Target, an SPK domain-containing protein from Caenorhabditis bovis: MYQRRISEIIDSVRGLLCEYNFSSQQHRYFVRLAQHKTLVDSYIKLKPHLGRSEIMREYDRIFTQYREKAIRTFSILHVSMHMGQTMPEDFMWALDNDLYEMCKCFDAVVVQMRGSHANFLL

Starting binder, a 65-residue minibinder: MKNYSPKQQEIIDVISIKAIELATDIIKDGTENGDSKKEIIDMIENAMRQLFEARNEMIKEVENQ

A model of the two together, with the target as the first chain:
């Protein structure tokens, strides 16, 4: 059912092997923004369907706290990007940590559906 | 903790993004279609296995460049 999509993802990422200039602060910022937008979209899509499980309620709480922090952090980083300034590393590191924790929480939702432990996203 | 090059880190990050997107859609579609939890999980496991195997291959390819 999803095999075509899996192959398309793999081919797209293999295309990155041919690209150069991955280390710019601008690129790092846009990757983090993409991760954030994916988590927001995932939350919106999943919320009506996963319902009232304990793990989903905990995910909802943690995601809400994350989103409030992320709005403030991205606002600061966006100004730095727009002004051509060096990105504040402490804000980039805080965002990295917050994104890492949210990926762990998402993995916990998937693990709960399986009834076993697995590290899909870590 | 392993230190990845910027190119390796980009591959890891993009695969993570796409894995979240795909897993989310599998859960949403499966729930809406009335698929069992086992069917949904089997689809996620298959998808994640393929994505992470490809990720690991790409990391090794960059390492050998």
């Amino acid at each position: 059912m999803y095999q075509r999509r899996i192959s398309e993802i793999i081919d797209s990422v293999r295309g990155l092997l041919c690209e150069y200039n991955f280390s710019s602060q601008q690129h790092r910022y846009f990757v983090r923004l993409a991760q954030h937008k994916t988590l927001v979209d995932s939350y919106i899509k999943l919320k009506p369907h996963l319902g009232r499980s304990e793990i989903m309620r905990e995910y909802d709480r943690i995601f809400t706290q994350y989103r409030e922090k992320a709005i403030r952090t991205f606002s600061i980083l966006h100004v730095s990007m727009h002004m051509g300034q060096t990105m504040p590393e402490d804000f980039m590191w805080a965002l990295d940590n917050d994104l890492y924790e949210m990926c762990k929480c998402f993995d916990a939702v998937v693990v709960q559906m399986r009834g076993s432990h697995a590290n899909f996203l870590l | 903790m392993k230190n990845y090059s910027p190119k390796q880190q980009e591959i890891i990050d993009v695969i993570s993004i796409k894995a979240i997107e795909l897993a989310t859609d599998i859960i949403k579609d499966g729930t809406e279609n009335g698929d069992s939890k086992k069917e949904i999980i089997d689809m996620i496991e298959n998808a994640m296995r393929q994505l992470f195997e490809a990720r690991n291959e790409m990391i090794k390819e960059v390492e050998n460049q």

The site was largely helical. The binder's first helix ran from target L17 and F22, past T38 and F106, to Y2, K45 and H49. Its second helix lay against target I6, I9, I10 and R14 and reached M113, R114 and F120. All structures and binding outcomes here were computed, and none was measured.

## Round 1: K7→W/A47→L

Binder K7 packed on target L17 and F22 and hydrogen-bonded to the L17 backbone, while A47 touched target I6. Applied to this binder, K7→W/A47→L was predicted to be strongly detrimental to binding. No reliable complex emerged. Both replacements were bulkier and may have crowded the interface, but their effects could not be separated.

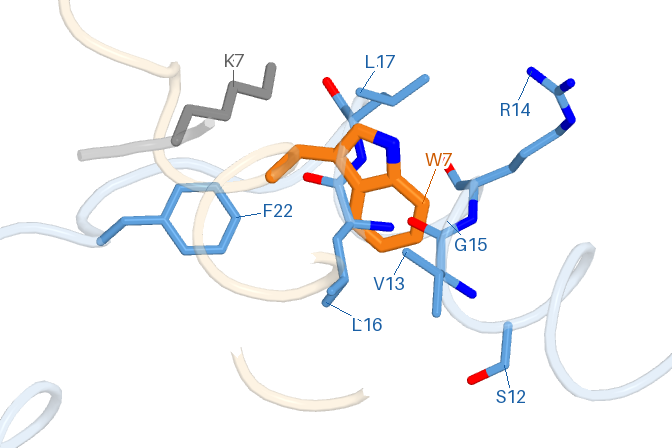
K7→W laid onto the earlier pose near target L17 and F22, with the old side chain gray, the new one orange and target residues blue. The close-ups each come from a single predicted structure, whose polar contacts are dashed; the description keeps to bonds found in a majority of the models.

## Round 2: I26→G

Binder I26 rested against target Y2. With I26→G, predicted binding was down against the running best, still the starting design. Glycine made a backbone hydrogen bond to Y2, but binder K28 and I44 lost contact with target H49 and F120, respectively. Glycine offers no side chain to an aromatic ring and tends to loosen helices, either of which could explain the decline.

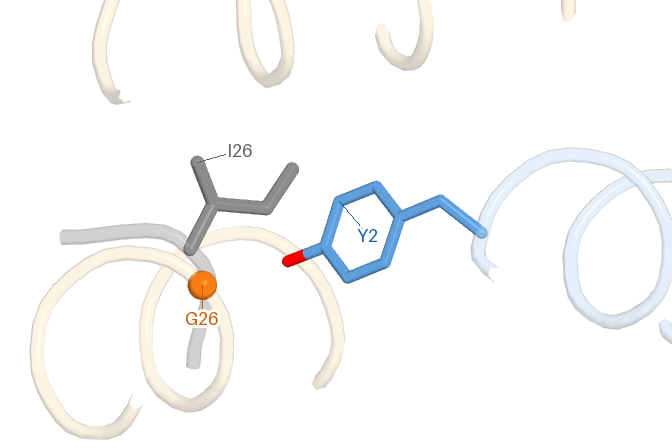
I26→G beside target Y2.

## Round 3: D25→E

Binder D25 formed salt bridges with target R5 and K45. Following D25→E, the target was expected to be bound worse than by the running best. Glutamate only grazed Y2, R5 and K45, and the binder's packing on target H49 diminished. The charge was unchanged, so the extra methylene probably misplaced the carboxylate.

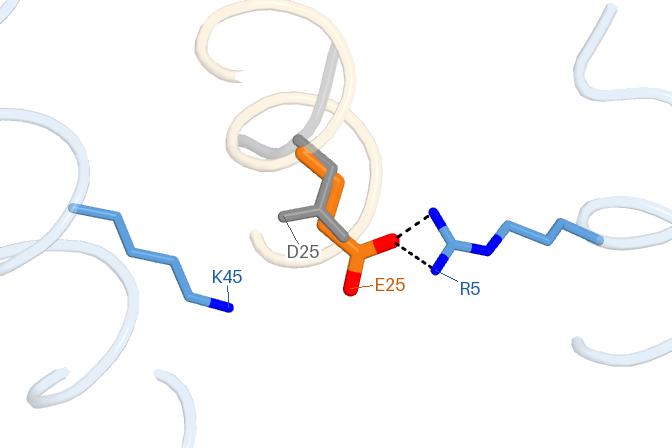
D25→E with target R5 and K45.

## Round 4: K7→V/D25→E

This pair replaced the binder lysine on target L17 and F22 and the aspartate bridging target R5 and K45. The binder bearing K7→V/D25→E was predicted to engage the target less tightly than the running best. V7 packed on target Y20 instead, without the hydrogen bond, and E25 paired only with K45. Valine's share was uncertain, but glutamate had again failed to reproduce aspartate's double salt bridge.

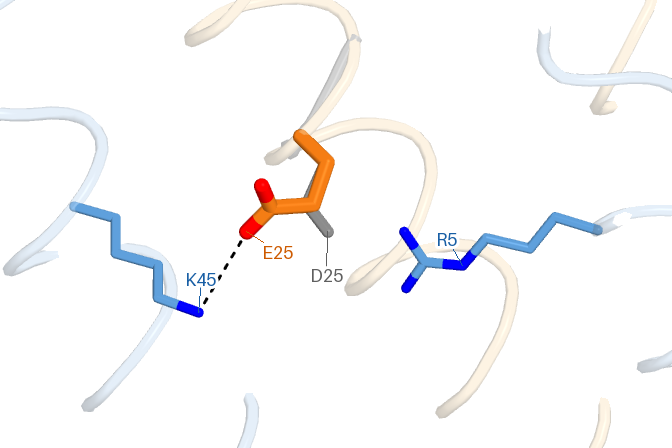
D25→E in the double variant, with target R5 and K45.

## Round 5: I26→K/D29→E

Binder I26 packed on target Y2, and D29 hydrogen-bonded to it. In the modelled complex, I26→K/D29→E was a strongly affinity-reducing change. The binder could not be placed with confidence. Altering both partners of the tyrosine may have undone its packing and hydrogen bonding together.

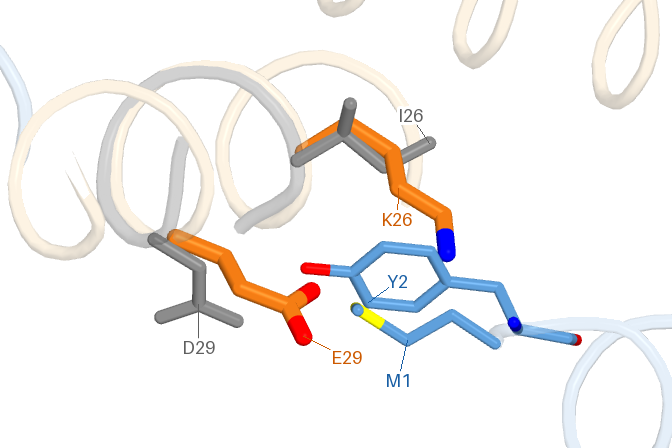
I26→K/D29→E laid onto the earlier pose, beside target M1 and Y2.

## Round 6: L22→N/K28→E/E45→R/F52→R

Binder L22 touched target Y2 and R5, K28 touched K45 and H49, E45 paired with R114, and F52 packed on F120 and L121. Relative to the running best, L22→N/K28→E/E45→R/F52→R seemed to strongly disfavor predicted complex formation. No dependable pose remained. Two hydrophobic residues had become polar and two charges had reversed, leaving several plausible causes.

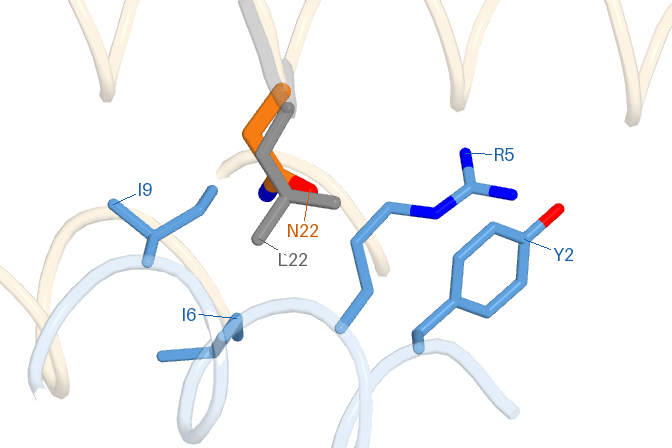
L22→N among target Y2, R5, I6 and I9.

## Round 7: E10→A/L22→F/T24→V/M43→Q

Binder E10 contacted target F22 and H27, L22 and M43 both touched Y2, and T24 hydrogen-bonded to S42. Together, E10→A/L22→F/T24→V/M43→Q was predicted to be highly detrimental to binding. The model settled on no convincing arrangement. Valine lacks threonine's hydroxyl, and phenylalanine may have been too large near Y2, but neither was tested alone.

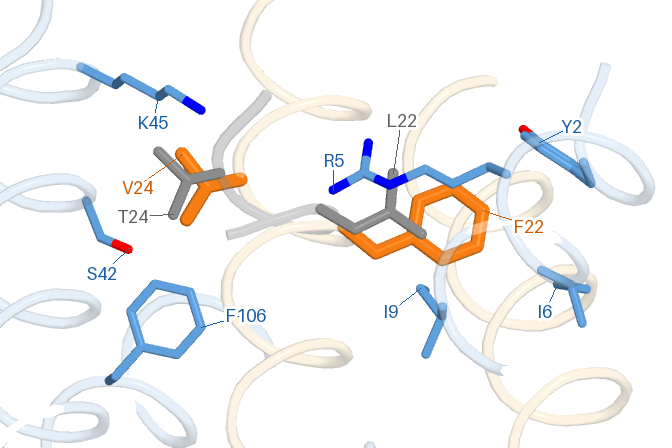
T24→V and L22→F near target Y2, R5, S42, K45 and F106.

## Round 8: L51→Y

Binder L51 packed on target I9 and I10. L51→Y sent predicted binding sharply down against the running best. This substitution alone left no credible pose. A rigid ring tipped with a hydroxyl probably fitted poorly into an aliphatic patch that suited leucine.

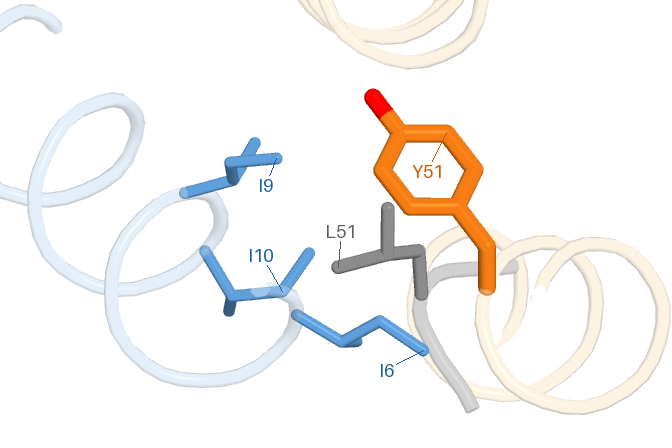
L51→Y against target I6, I9 and I10.

## Round 9: I12→V

Binder I12 had no steady contact with the target. Following I12→V, the target was predicted to be bound better, and this variant became the running best. Valine made no steady contact either, and binder I44 ceased to pack on target F120. The contacts did not explain the gain.

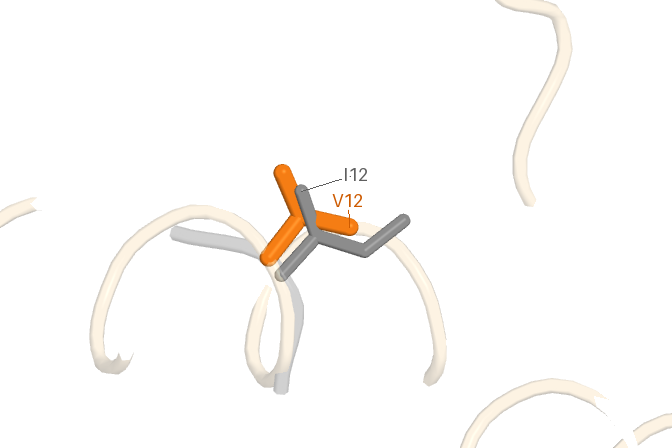
I12→V, with no target residue close enough to be drawn.

## Round 10: I15→M

Binder I15 lay against target V13. The binder bearing I15→M was expected to engage the target about as tightly as the running best, so isoleucine stayed. Methionine still touched V13. Binder L22 and L51 gained contacts with target I9 and I6, respectively, while V14 lost V13. Either hydrophobic side chain apparently served here.

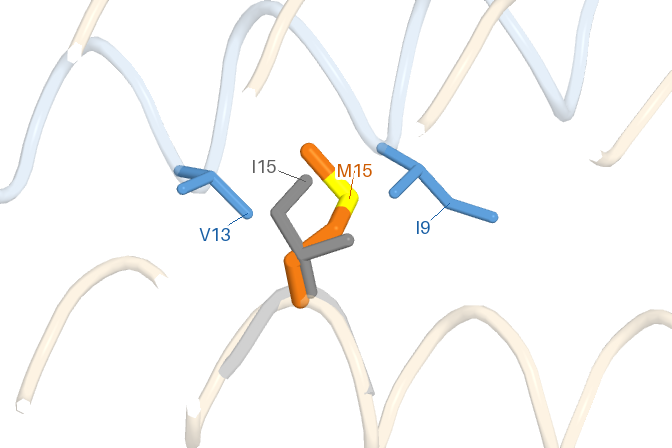
I15→M near target I9 and V13.

## Round 11: I17→E/L22→A

Binder I17 packed on target A34, Q35 and T38, and L22 on Y2 and R5. For the predicted complex, I17→E/L22→A was a severely affinity-reducing change. No trustworthy pose was found. Burying a carboxylate is costly, and alanine fills much less space than leucine, so either substitution could have been responsible.

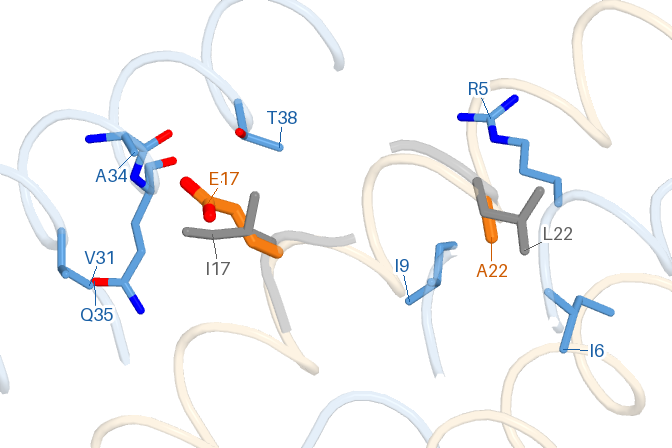
I17→E/L22→A laid onto the earlier pose, near target R5, I9, A34, Q35 and T38.

## Round 12: A23→S/L51→Q/F52→Y/A54→V

In the starting complex, binder A23 touched target F106, L51 touched I9 and I10, F52 touched F120 and L121, and A54 touched I10. Relative to the running best, A23→S/L51→Q/F52→Y/A54→V appeared to weigh heavily against complex formation in the prediction. The binder's placement became uncertain. Three substitutions brought polar groups to nonpolar contacts. A poor fit for Q51 would agree with round 8, although it was not isolated.

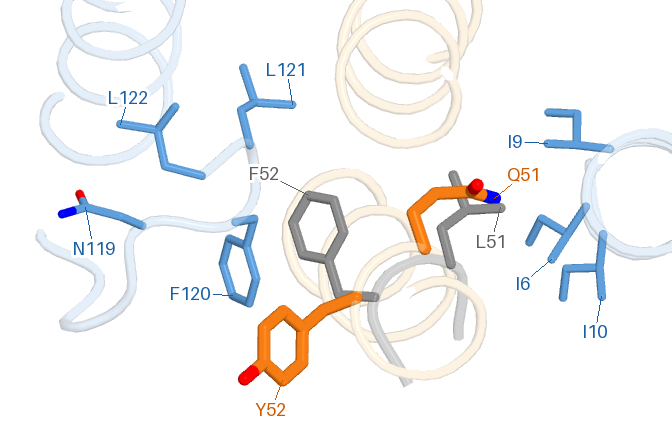
L51→Q and F52→Y laid onto the earlier pose, near target I9, I10, F120 and L121.

## Round 13: I17→V/T31→R/K37→N/K38→E

Binder I17 packed on target A34, Q35 and T38, and T31 on H49. Binder K37 only brushed target M113, and K38 had no steady partner. Applied to this binder, I17→V/T31→R/K37→N/K38→E was predicted to be beneficial for binding, and all four were carried forward.

V17 kept Q35 and T38 and exchanged A34 for L99, R31 stayed on H49, and N37 and E38 made no steady contacts. Elsewhere, binder S16 and I20 gained packing on target C103, and E10 traded its hydrogen bond to H27 for a salt bridge with R32. The smaller valine may have let the helix settle differently, but no single substitution could be credited.

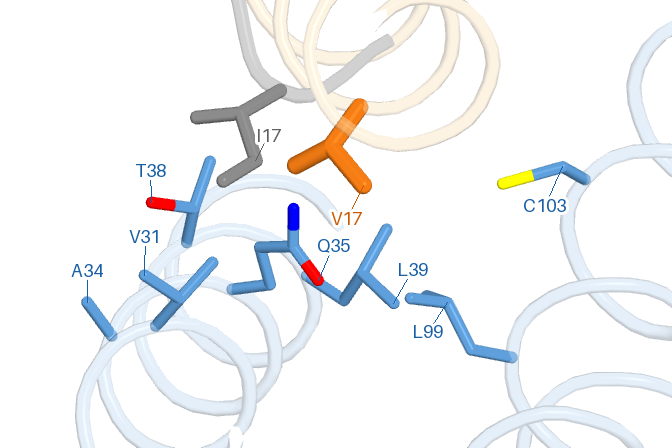
I17→V among target A34, Q35, T38 and L99.

## Round 14: I26→V/V62→E

Binder I26 packed on target Y2, while V62 lay at the fringe of target L17. With I26→V/V62→E, computed binding fell far below the running best. No well-defined complex resulted. Even glycine at position 26 had preserved a pose, so shortening alone seemed an incomplete explanation. The new charge near L17 may have contributed.

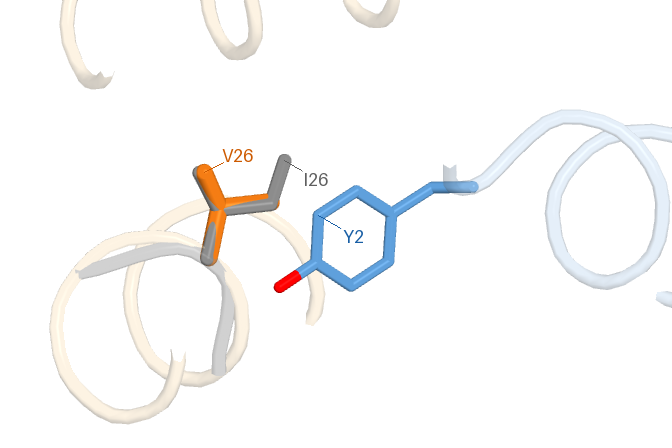
I26→V laid onto the earlier pose, beside target Y2.

## Round 15: E10→L/S16→R

Binder E10 touched target F22 and paired with R32, and S16 touched C103. Following E10→L/S16→R, the target was predicted to be bound far better, and the variant became the running best.

L10 packed on target L16, Y20 and F22, while R16 reached Y100 as well as C103. Binder D13 gained a backbone hydrogen bond to target Q35 and V17 moved from L99 to L39, although contacts with I9 and F106 thinned. Leucine probably suited the hydrophobic cluster well enough to outweigh the lost salt bridge, and arginine's long side chain offered more packing surface than serine. Their separate contributions remained unknown.

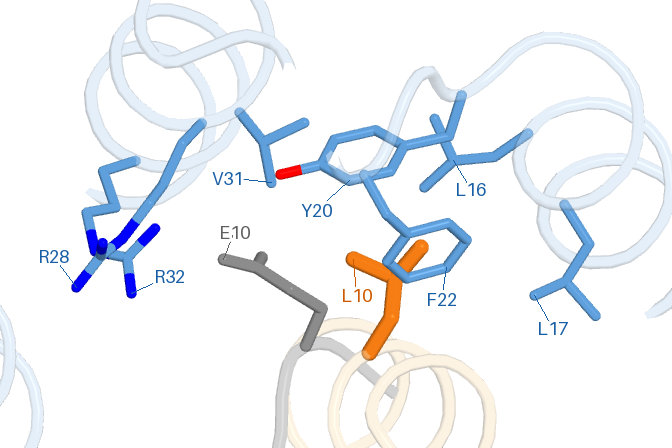
E10→L near target L16, Y20, F22 and R32.

## Round 16: Q50→R

Binder Q50 packed on target I6. The binder bearing Q50→R was modelled as engaging the target about as tightly as the running best, and glutamine was retained. Arginine only skimmed target M1, Q3 and I6, while small contacts came and went elsewhere. This position probably lay at the rim, where a long polar side chain mattered little.

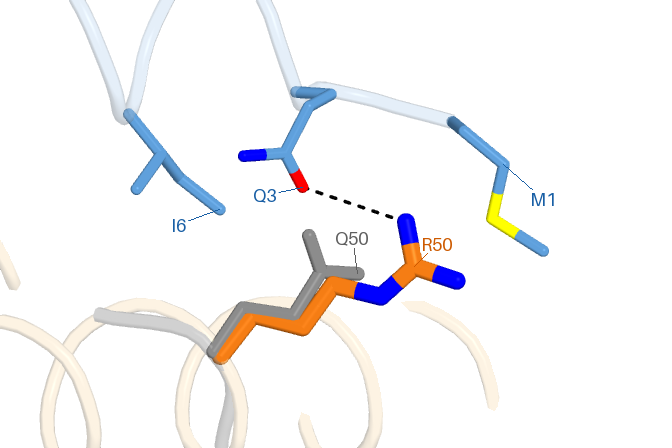
Q50→R near target M1, Q3 and I6.

## Round 17: E45→T

Binder E45 formed a salt bridge with target R114. For the binder in complex with the target, E45→T was predicted to be roughly affinity-neutral and was not kept. Threonine lost the bridge and scarcely reached target F120, while binder A23 gained contact with L121. The ion pair apparently contributed little, perhaps because water competed for both charges.

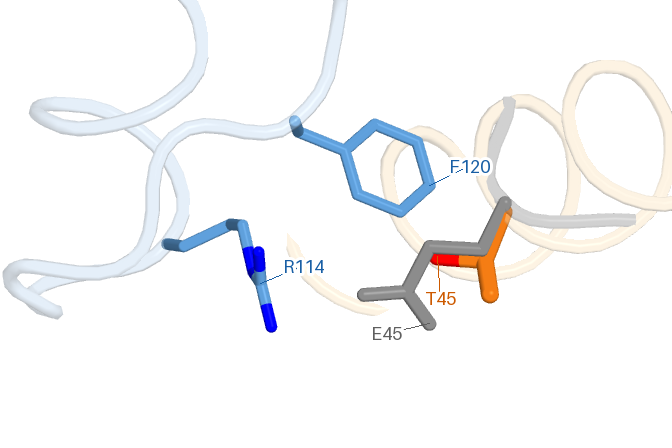
E45→T near target R114 and F120.

## The resulting design

The best design came from round 15 and carried E10→L/I12→V/S16→R/I17→V/T31→R/K37→N/K38→E. Its modelled interface was confident, and its predicted binding was far better than that of the start.

Final binder: MKNYSPKQQLIVDVIRVKAIELATDIIKDGRENGDSNEEIIDMIENAMRQLFEARNEMIKEVENQ

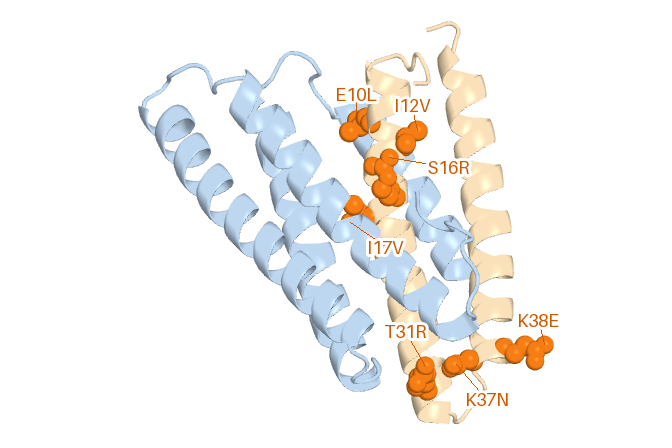
The whole final complex, with the target pale blue, the binder pale orange and the side chains that differ from the start as orange spheres.

The predictions favored hydrophobic packing along both helices. Single substitutions supported leucine at binder position 51 against the target's I6, I9 and I10 patch, isoleucine at 26 against Y2, and isoleucine or methionine at 15 against V13. Evidence from combined substitutions favored leucine at 10 against target L16, Y20 and F22, arginine at 16 against Y100 and C103, and valine at 17 against Q35, T38 and L39. Every variant that replaced binder L22 fared badly, though always alongside other changes.

Among polar contacts, the predictions favored the short aspartate at binder position 25, between target R5 and K45, whereas positions 45 and 50 tolerated the replacements tried. They disfavored tyrosine at 51, glycine at 26 and glutamate at 25 and, less certainly, added bulk at 7 and 47 or new polar groups in the hydrophobic contacts.